# Fitting a helical minibinder to a HutD-family protein

How can a pair of helices grip a surface where greasy side chains lie among acidic and polar ones? A binder has to cover the nonpolar patches without stripping water from charged groups that it cannot pair. That was the problem on this stretch of strands and loops in a HutD-family protein from Actinomycetota, approached with a 78-residue minibinder. Every structure and binding outcome here came from computation, not from experiment.

Target sequence: MIVQRASERAAVPWRNGLGVQYEIICDGSLPDDWTWRLSTADITQDVPFSSFPGVTREFCAADGNGVTLNINGVDHRCEPGSDTTFRGDDLVFATLIDGPVRALNLMMRDGSTARPLQIARVGQHAVQCQVIVAIMGSASVEVANQVVELGLLDAIIDLEEMNAVVHIGEVAAF

Starting binder: MPRERLRRLYRHLAVVAAILKEEEPERHEELAEALERAMDRGDYREVREVLRGIQADGDVSGDRFERNLEAALEELRR

Here is the predicted structure of the unmutated complex.
């Protein structure tokens, strides 16, 4: 397993300049051959989402006070630390509830073997994990016979479907 | 475009796009592509032209569709 610190990631500005994203990891060995991709994004203003045909998105409001996603005309309030699932080609407009949100996004192509995001809090388990990410603050996680300390949006990657126990904080895992 | 105006535009477009996806898939795809370019460039003139074409065709009708289409066009009127 590898611990990837959020501070080590390269920022990629959105084409429209209205936000920034960071890739955590994908399962592809070449650009664009992935079946699942995990990223974070800093949402600092109300914005539409880009379209990604052929994928399912799992969106976690991983830091901040939440965001309302208008998905195909219906408002979905994404509370802090929640997970929301939608199609990548849905028309989505994000409206911040109170200040910026840092989002965690898992994109899964049709036929991907990636599991949906699991949200686990202190004392809970995440099972068969490939990736674990601290959300809503720092976390302490026991996995692979080690206790790992994670800052917000730090990740444990290259896990071989291991189980994890959350000792402090919250994580999103799959 | 101002953030609030963009939010209102997308609320109306969500209704328009949902109905198009069901009733006129080729027009839906055209609108979706125009929206992607508009998002990248910050320029919604092509979206306006696509919506005007959809309105002129008249192939999709209904009070909800027509109200939201007209409202979207109003947001795009400079």

Each mutant was made from, and compared with, the best design up to that point, called the parent sequence.

## 1. Leu13Ile

Leu13, in the binder's first helix, only grazed target Leu91. With isoleucine there, computed binding went up, and this became the parent sequence. Ile13 made equally light contact, so its own interactions did not explain the gain. Elsewhere, binder Arg3 gained a hydrogen bond to the target's Asp46 backbone, while binder Lys21 lost its salt bridge to Asp89.

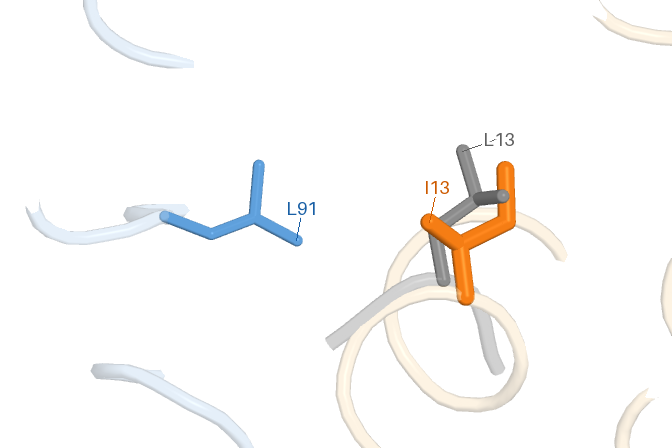
Leu13Ile beside target Leu91, with the old side chain gray, the new one orange and target residues blue. Dashes in these pictures mark polar contacts in a single prediction; the text counts only contacts that most of the models share.

## 2. Arg3His/Leu6Ser/Glu36Asp

In the first helix, Arg3 hydrogen-bonded to target Gln45 and the Asp46 backbone, and Leu6 leaned on Phe93. Second-helix Glu36 paired with target Arg15, touched Ser50 and bonded to the Ser51 backbone. The mutant was a far poorer predicted binder. His3 touched Asp46 without hydrogen bonding, Ser6 still met Phe93, and Asp36 held only Ser51. Lost polar bonds and thinner nonpolar cover were plausible causes, but no single change could be blamed.

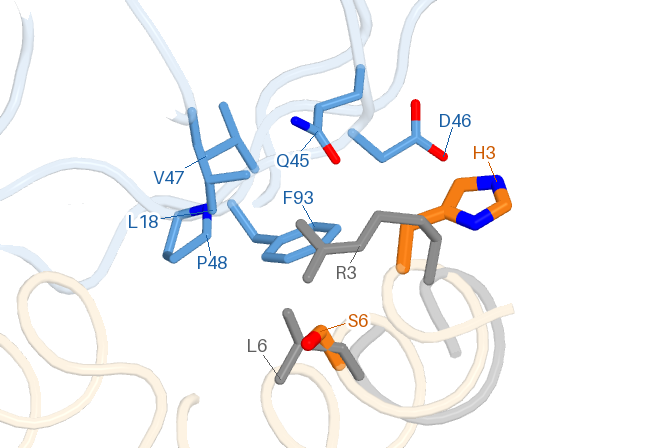
Arg3His and Leu6Ser near target Gln45, Asp46, Pro48 and Phe93.

## 3. Leu35Ala

Second-helix Leu35 rested against target Leu91. Computed binding held about steady, so leucine stayed. Ala35 hardly reached Leu91, but binder Ile13 and Ala17 closed in on it, perhaps making up the difference.

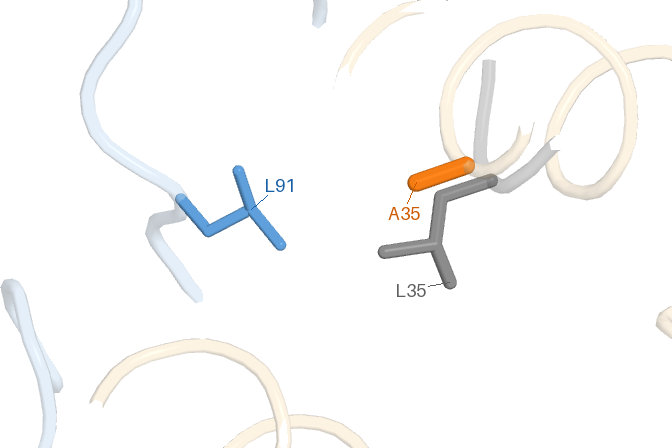
Leu35Ala next to target Leu91.

## 4. Glu36Asn

Glu36 linked target Arg15 with the Ser50 and Ser51 loop. By the score, asparagine was roughly its equal, and the parent sequence was retained. Asn36 gave up the salt bridge but kept both serine contacts, including the backbone hydrogen bond, suggesting that the charge was dispensable here.

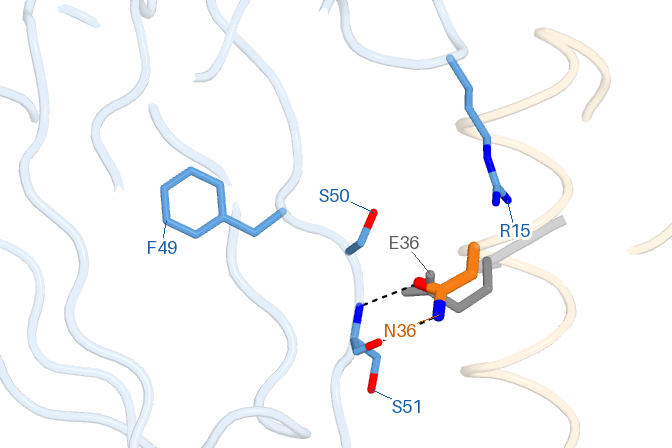
Glu36Asn with target Arg15, Ser50 and Ser51.

## 5. Arg3Trp

Binder Arg3 hydrogen-bonded to target Gln45 and the Asp46 backbone. Tryptophan sent computed binding sharply down, and the complex could not be modelled reliably. As with histidine, a rigid ring probably could not reproduce arginine's flexible reach and spread of hydrogen-bond donors.

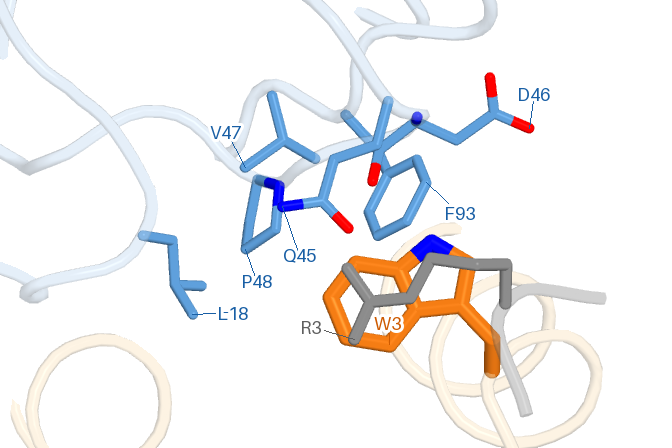
Arg3Trp near target Gln45, Asp46 and Pro48.

## 6. Arg7Gly/Met39Glu/Asp40Glu

First-helix Arg7 lay across target Phe93 and Thr95. In the second helix, Met39 covered target Pro48, Phe49 and Ser50, and Asp40 paired with Arg15. This combination was inferior by the score. Gly7 scarcely met Phe93, Glu39 retained only Pro48, and binder Glu36 lost its bond to Ser51, although Glu40 kept the salt bridge. Reduced packing likely hurt, but the changes were not separated.

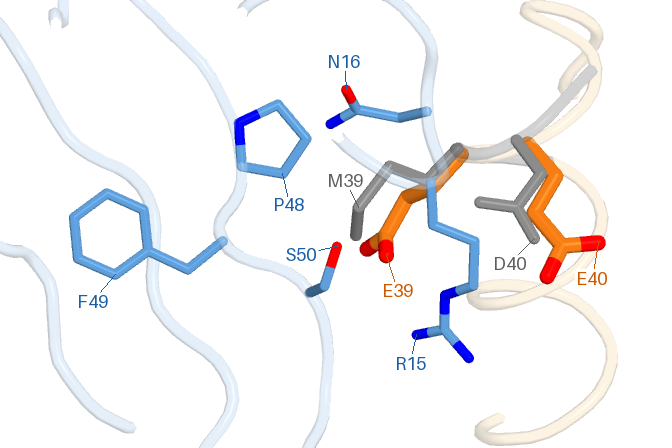
Met39Glu and Asp40Glu beside target Arg15, Pro48, Phe49 and Ser50.

## 7. Arg7Asp

Here only Arg7, the binder's contact with target Phe93 and Thr95, was replaced. The result was a much poorer predicted binder, with no trustworthy placement on the target. Aspartate presumably lacked the length to cover the ring, and it brought negative charge toward an already acidic surface.

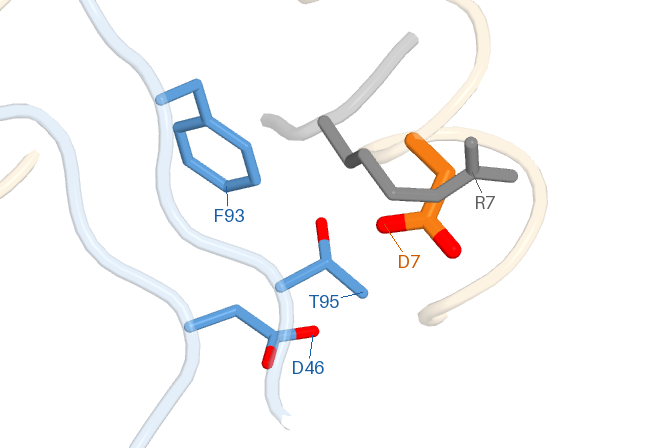
Arg7Asp with target Asp46, Phe93 and Thr95.

## 8. Lys21Trp

Lys21, late in the first helix, had no persistent target contact in this parent sequence. Computed binding fell steeply with tryptophan, and the binder's position became uncertain. Lost contacts could not account for that; a bulky ring may have been hard to accommodate beside the target's charged loop.

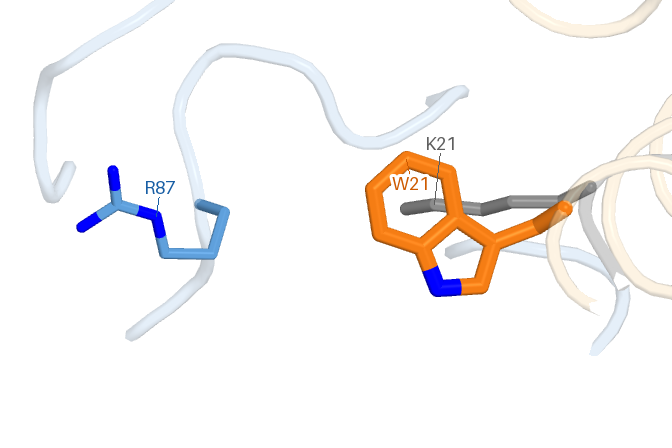
Lys21Trp near target Arg87.

## 9. Ala14Gly/Glu36Asp/Asp40Glu

First-helix Ala14 sat against target Asn72, Glu36 engaged Arg15 and both serines, and Asp40 paired with Arg15. The mutant proved superior by the score, and all three changes were carried forward. Gly14 brushed target Asn72, Gly73 and Leu91, Asp36 kept the Ser51 backbone bond, and Glu40 kept the salt bridge. Binder Ile13 and Ala17 settled against Leu91, and Ala18 against Asn72. Removing a methyl group may have let the helix sit closer, though credit belonged to the combination.

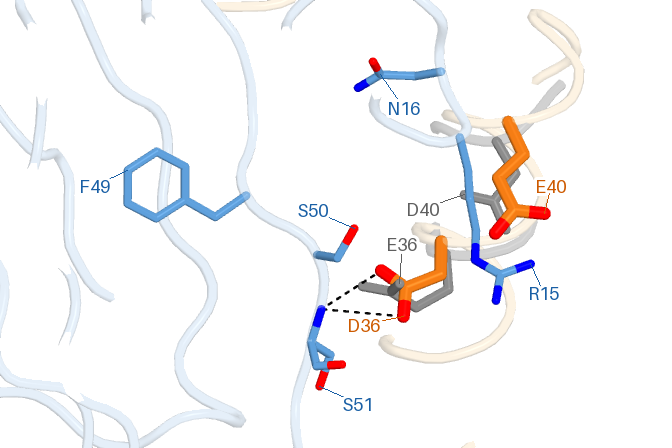
Glu36Asp and Asp40Glu with target Arg15, Ser50 and Ser51.

## 10. Met39Tyr

Binder Met39 now touched target Asn16, Pro48 and Ser50. Tyrosine gave a better predicted binder and entered the parent sequence. Its ring spanned target Leu18 and Pro48, plausibly a better match for that nonpolar patch. Binder Leu6 also reached Pro48, and His28 hydrogen-bonded to the Asp89 backbone. The gain came despite Glu40 losing its salt bridge to Arg15.

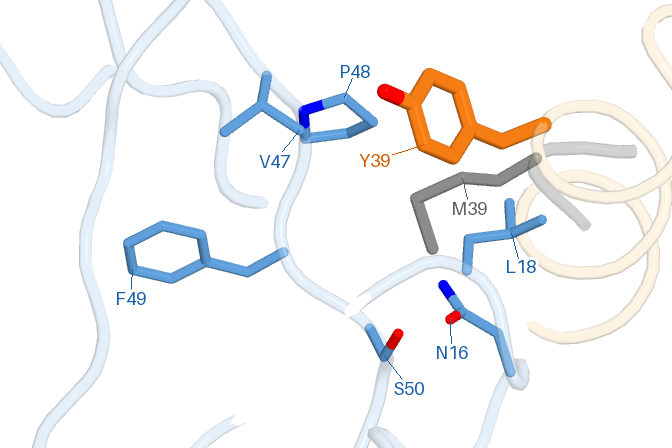
Met39Tyr among target Asn16, Leu18, Pro48 and Ser50.

## 11. Arg11Glu/Ala17Leu/Asp36Asn

First-helix Arg11 skimmed target Asn70, Gly73 and Asp75, Ala17 met Leu91, and Asp36 touched Ser50 and bonded to the Ser51 backbone. Computed binding dropped a long way. Leu17 still met Leu91, but Asn36 lost the backbone bond, binder His28 left Asp89, and Lys21 let go of Asp90. Since Asn36 had been tolerated in an earlier parent sequence, Glu11's charge near Asp75 or Leu17's bulk seemed likelier causes, though neither was isolated.

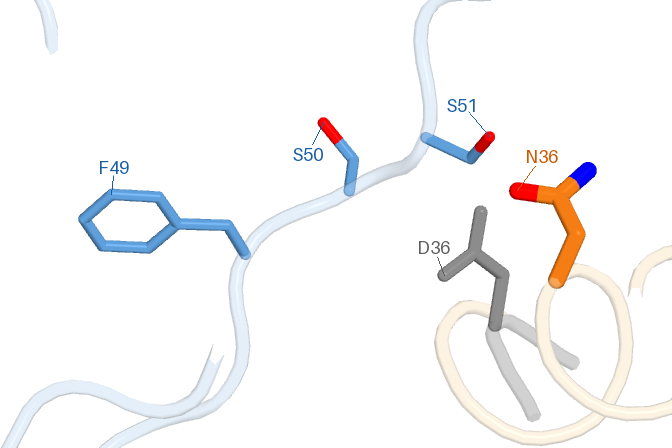
Asp36Asn beside target Phe49, Ser50 and Ser51.

## 12. Lys21Ala

By this stage, binder Lys21 formed salt bridges with target Asp89 and Asp90. Alanine left computed binding essentially unchanged and was not adopted. Ala21 made no lasting contact, and binder His28 lost its backbone bond. The bridges apparently added little, as is common where water competes for exposed charges.

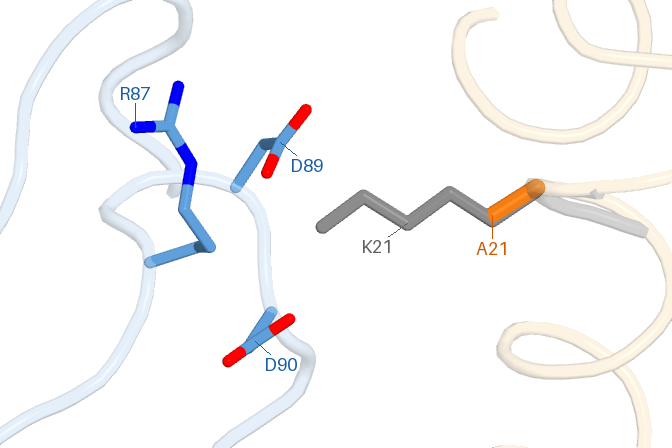
Lys21Ala near target Arg87, Asp89 and Asp90.

## 13. Arg7Tyr

Binder Arg7 still stretched over target Phe93 and Thr95. The tyrosine mutant was a poorer predicted binder. Tyr7 kept Phe93 and hydrogen-bonded to Asp75, but Thr95 was released and binder Leu6 slipped off Pro48. With aspartate and the glycine-containing mutant also inferior, arginine's combination of length and positive charge seemed to suit this spot.

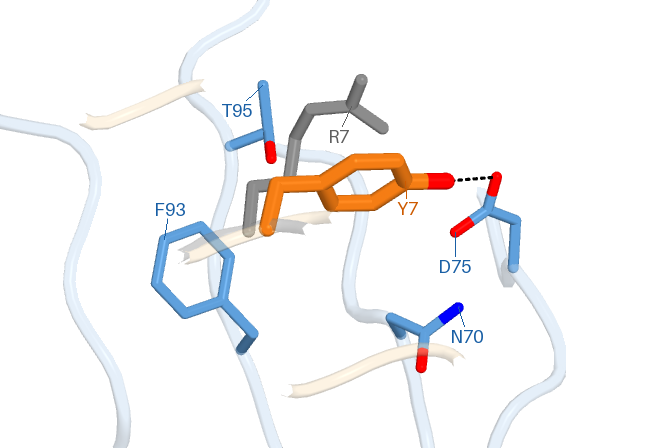
Arg7Tyr with target Asp75, Phe93 and Thr95.

## 14. Lys21Arg

Binder Lys21 paired with target Asp89 and Asp90. Arginine scored about the same, so lysine remained. Arg21 preserved those bridges but pressed against the like-charged target Arg87, while binder Glu40 regained Arg15. The effects may have cancelled, or simply mattered little, as the alanine result suggested.

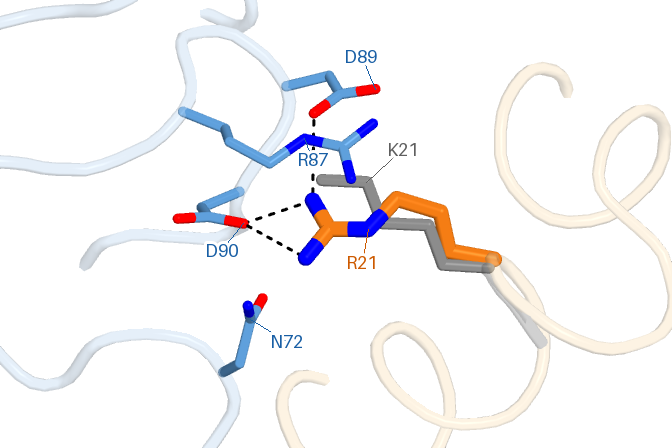
Lys21Arg beside target Arg87, Asp89 and Asp90.

## 15. Gly14Arg/Lys21Ala/Ala32Arg

Binder Gly14 lay just within reach of target Asn72, Gly73 and Leu91, Lys21 bridged Asp89 and Asp90, and second-helix Ala32 lightly touched Ser51 and Leu91. This mutant was far inferior by the score and yielded no dependable complex. Lys21Ala alone had been neutral, which pointed to one or both arginines, probably crowding places where small residues faced the target.

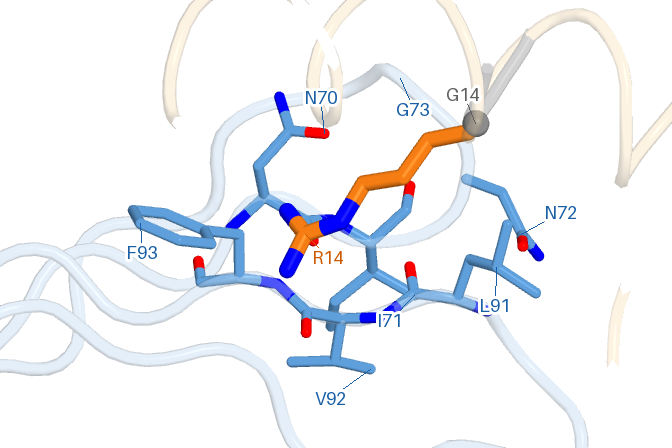
Gly14Arg, laid onto the earlier design's pose, near target Asn72, Gly73 and Leu91.

## 16. Glu40Arg

Binder Glu40 made only glancing contact with target Asn16 and Leu18. Reversing its charge hardly moved computed binding, and glutamate stayed. Arg40 rested against Asn16 and approached the like-charged Arg15, suggesting a forgiving position at the interface's edge.

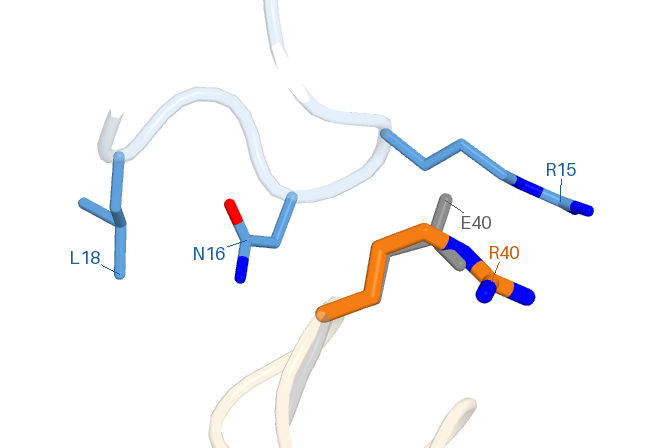
Glu40Arg with target Arg15, Asn16 and Leu18.

## The resulting design

Mutant 10 was the best overall, carrying Leu13Ile/Ala14Gly/Glu36Asp/Met39Tyr/Asp40Glu. It was a far better predicted binder than the starting design, with a confidently modelled interface.

Final binder: MPRERLRRLYRHIGVVAAILKEEEPERHEELAEALDRAYERGDYREVREVLRGIQADGDVSGDRFERNLEAALEELRR

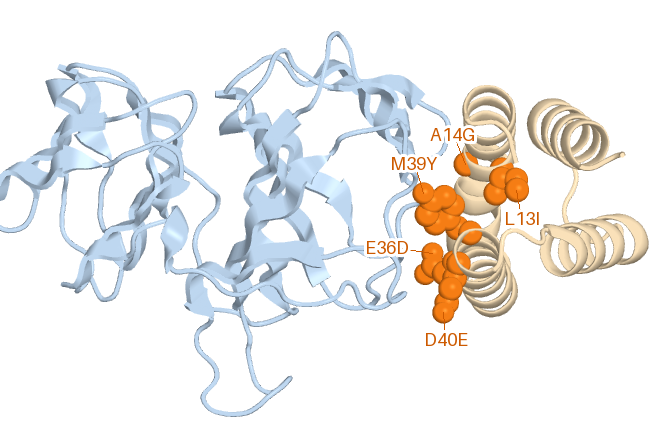
The whole final complex, with the target pale blue, the binder pale orange and side chains that differ from the start as orange spheres.

## What this target wants from a binder

The predictions favored covering the target's nonpolar residues: binder Leu6 and Tyr10 over Pro48 and Phe93, Ile13, Ala17 and Leu35 around Leu91, and an aromatic Tyr39 across Leu18 and Pro48. Of these, Leu35 could shrink at little computed cost.

They also favored arginine at binder position 3, hydrogen-bonding to target Gln45 and the Asp46 backbone, and at position 7, lying over Phe93 and Thr95. Position 36 seemed to need a polar side chain able to bond to the Ser51 backbone. Small residues looked preferable at 14 and 32, although that evidence came from combined changes.

Salt bridges from binder positions 21 and 40 appeared optional. The changes to avoid, on these predictions, were rings at 3 or 7, tryptophan at 21, aspartate at 7 and, less certainly, glutamate at 11 or 39.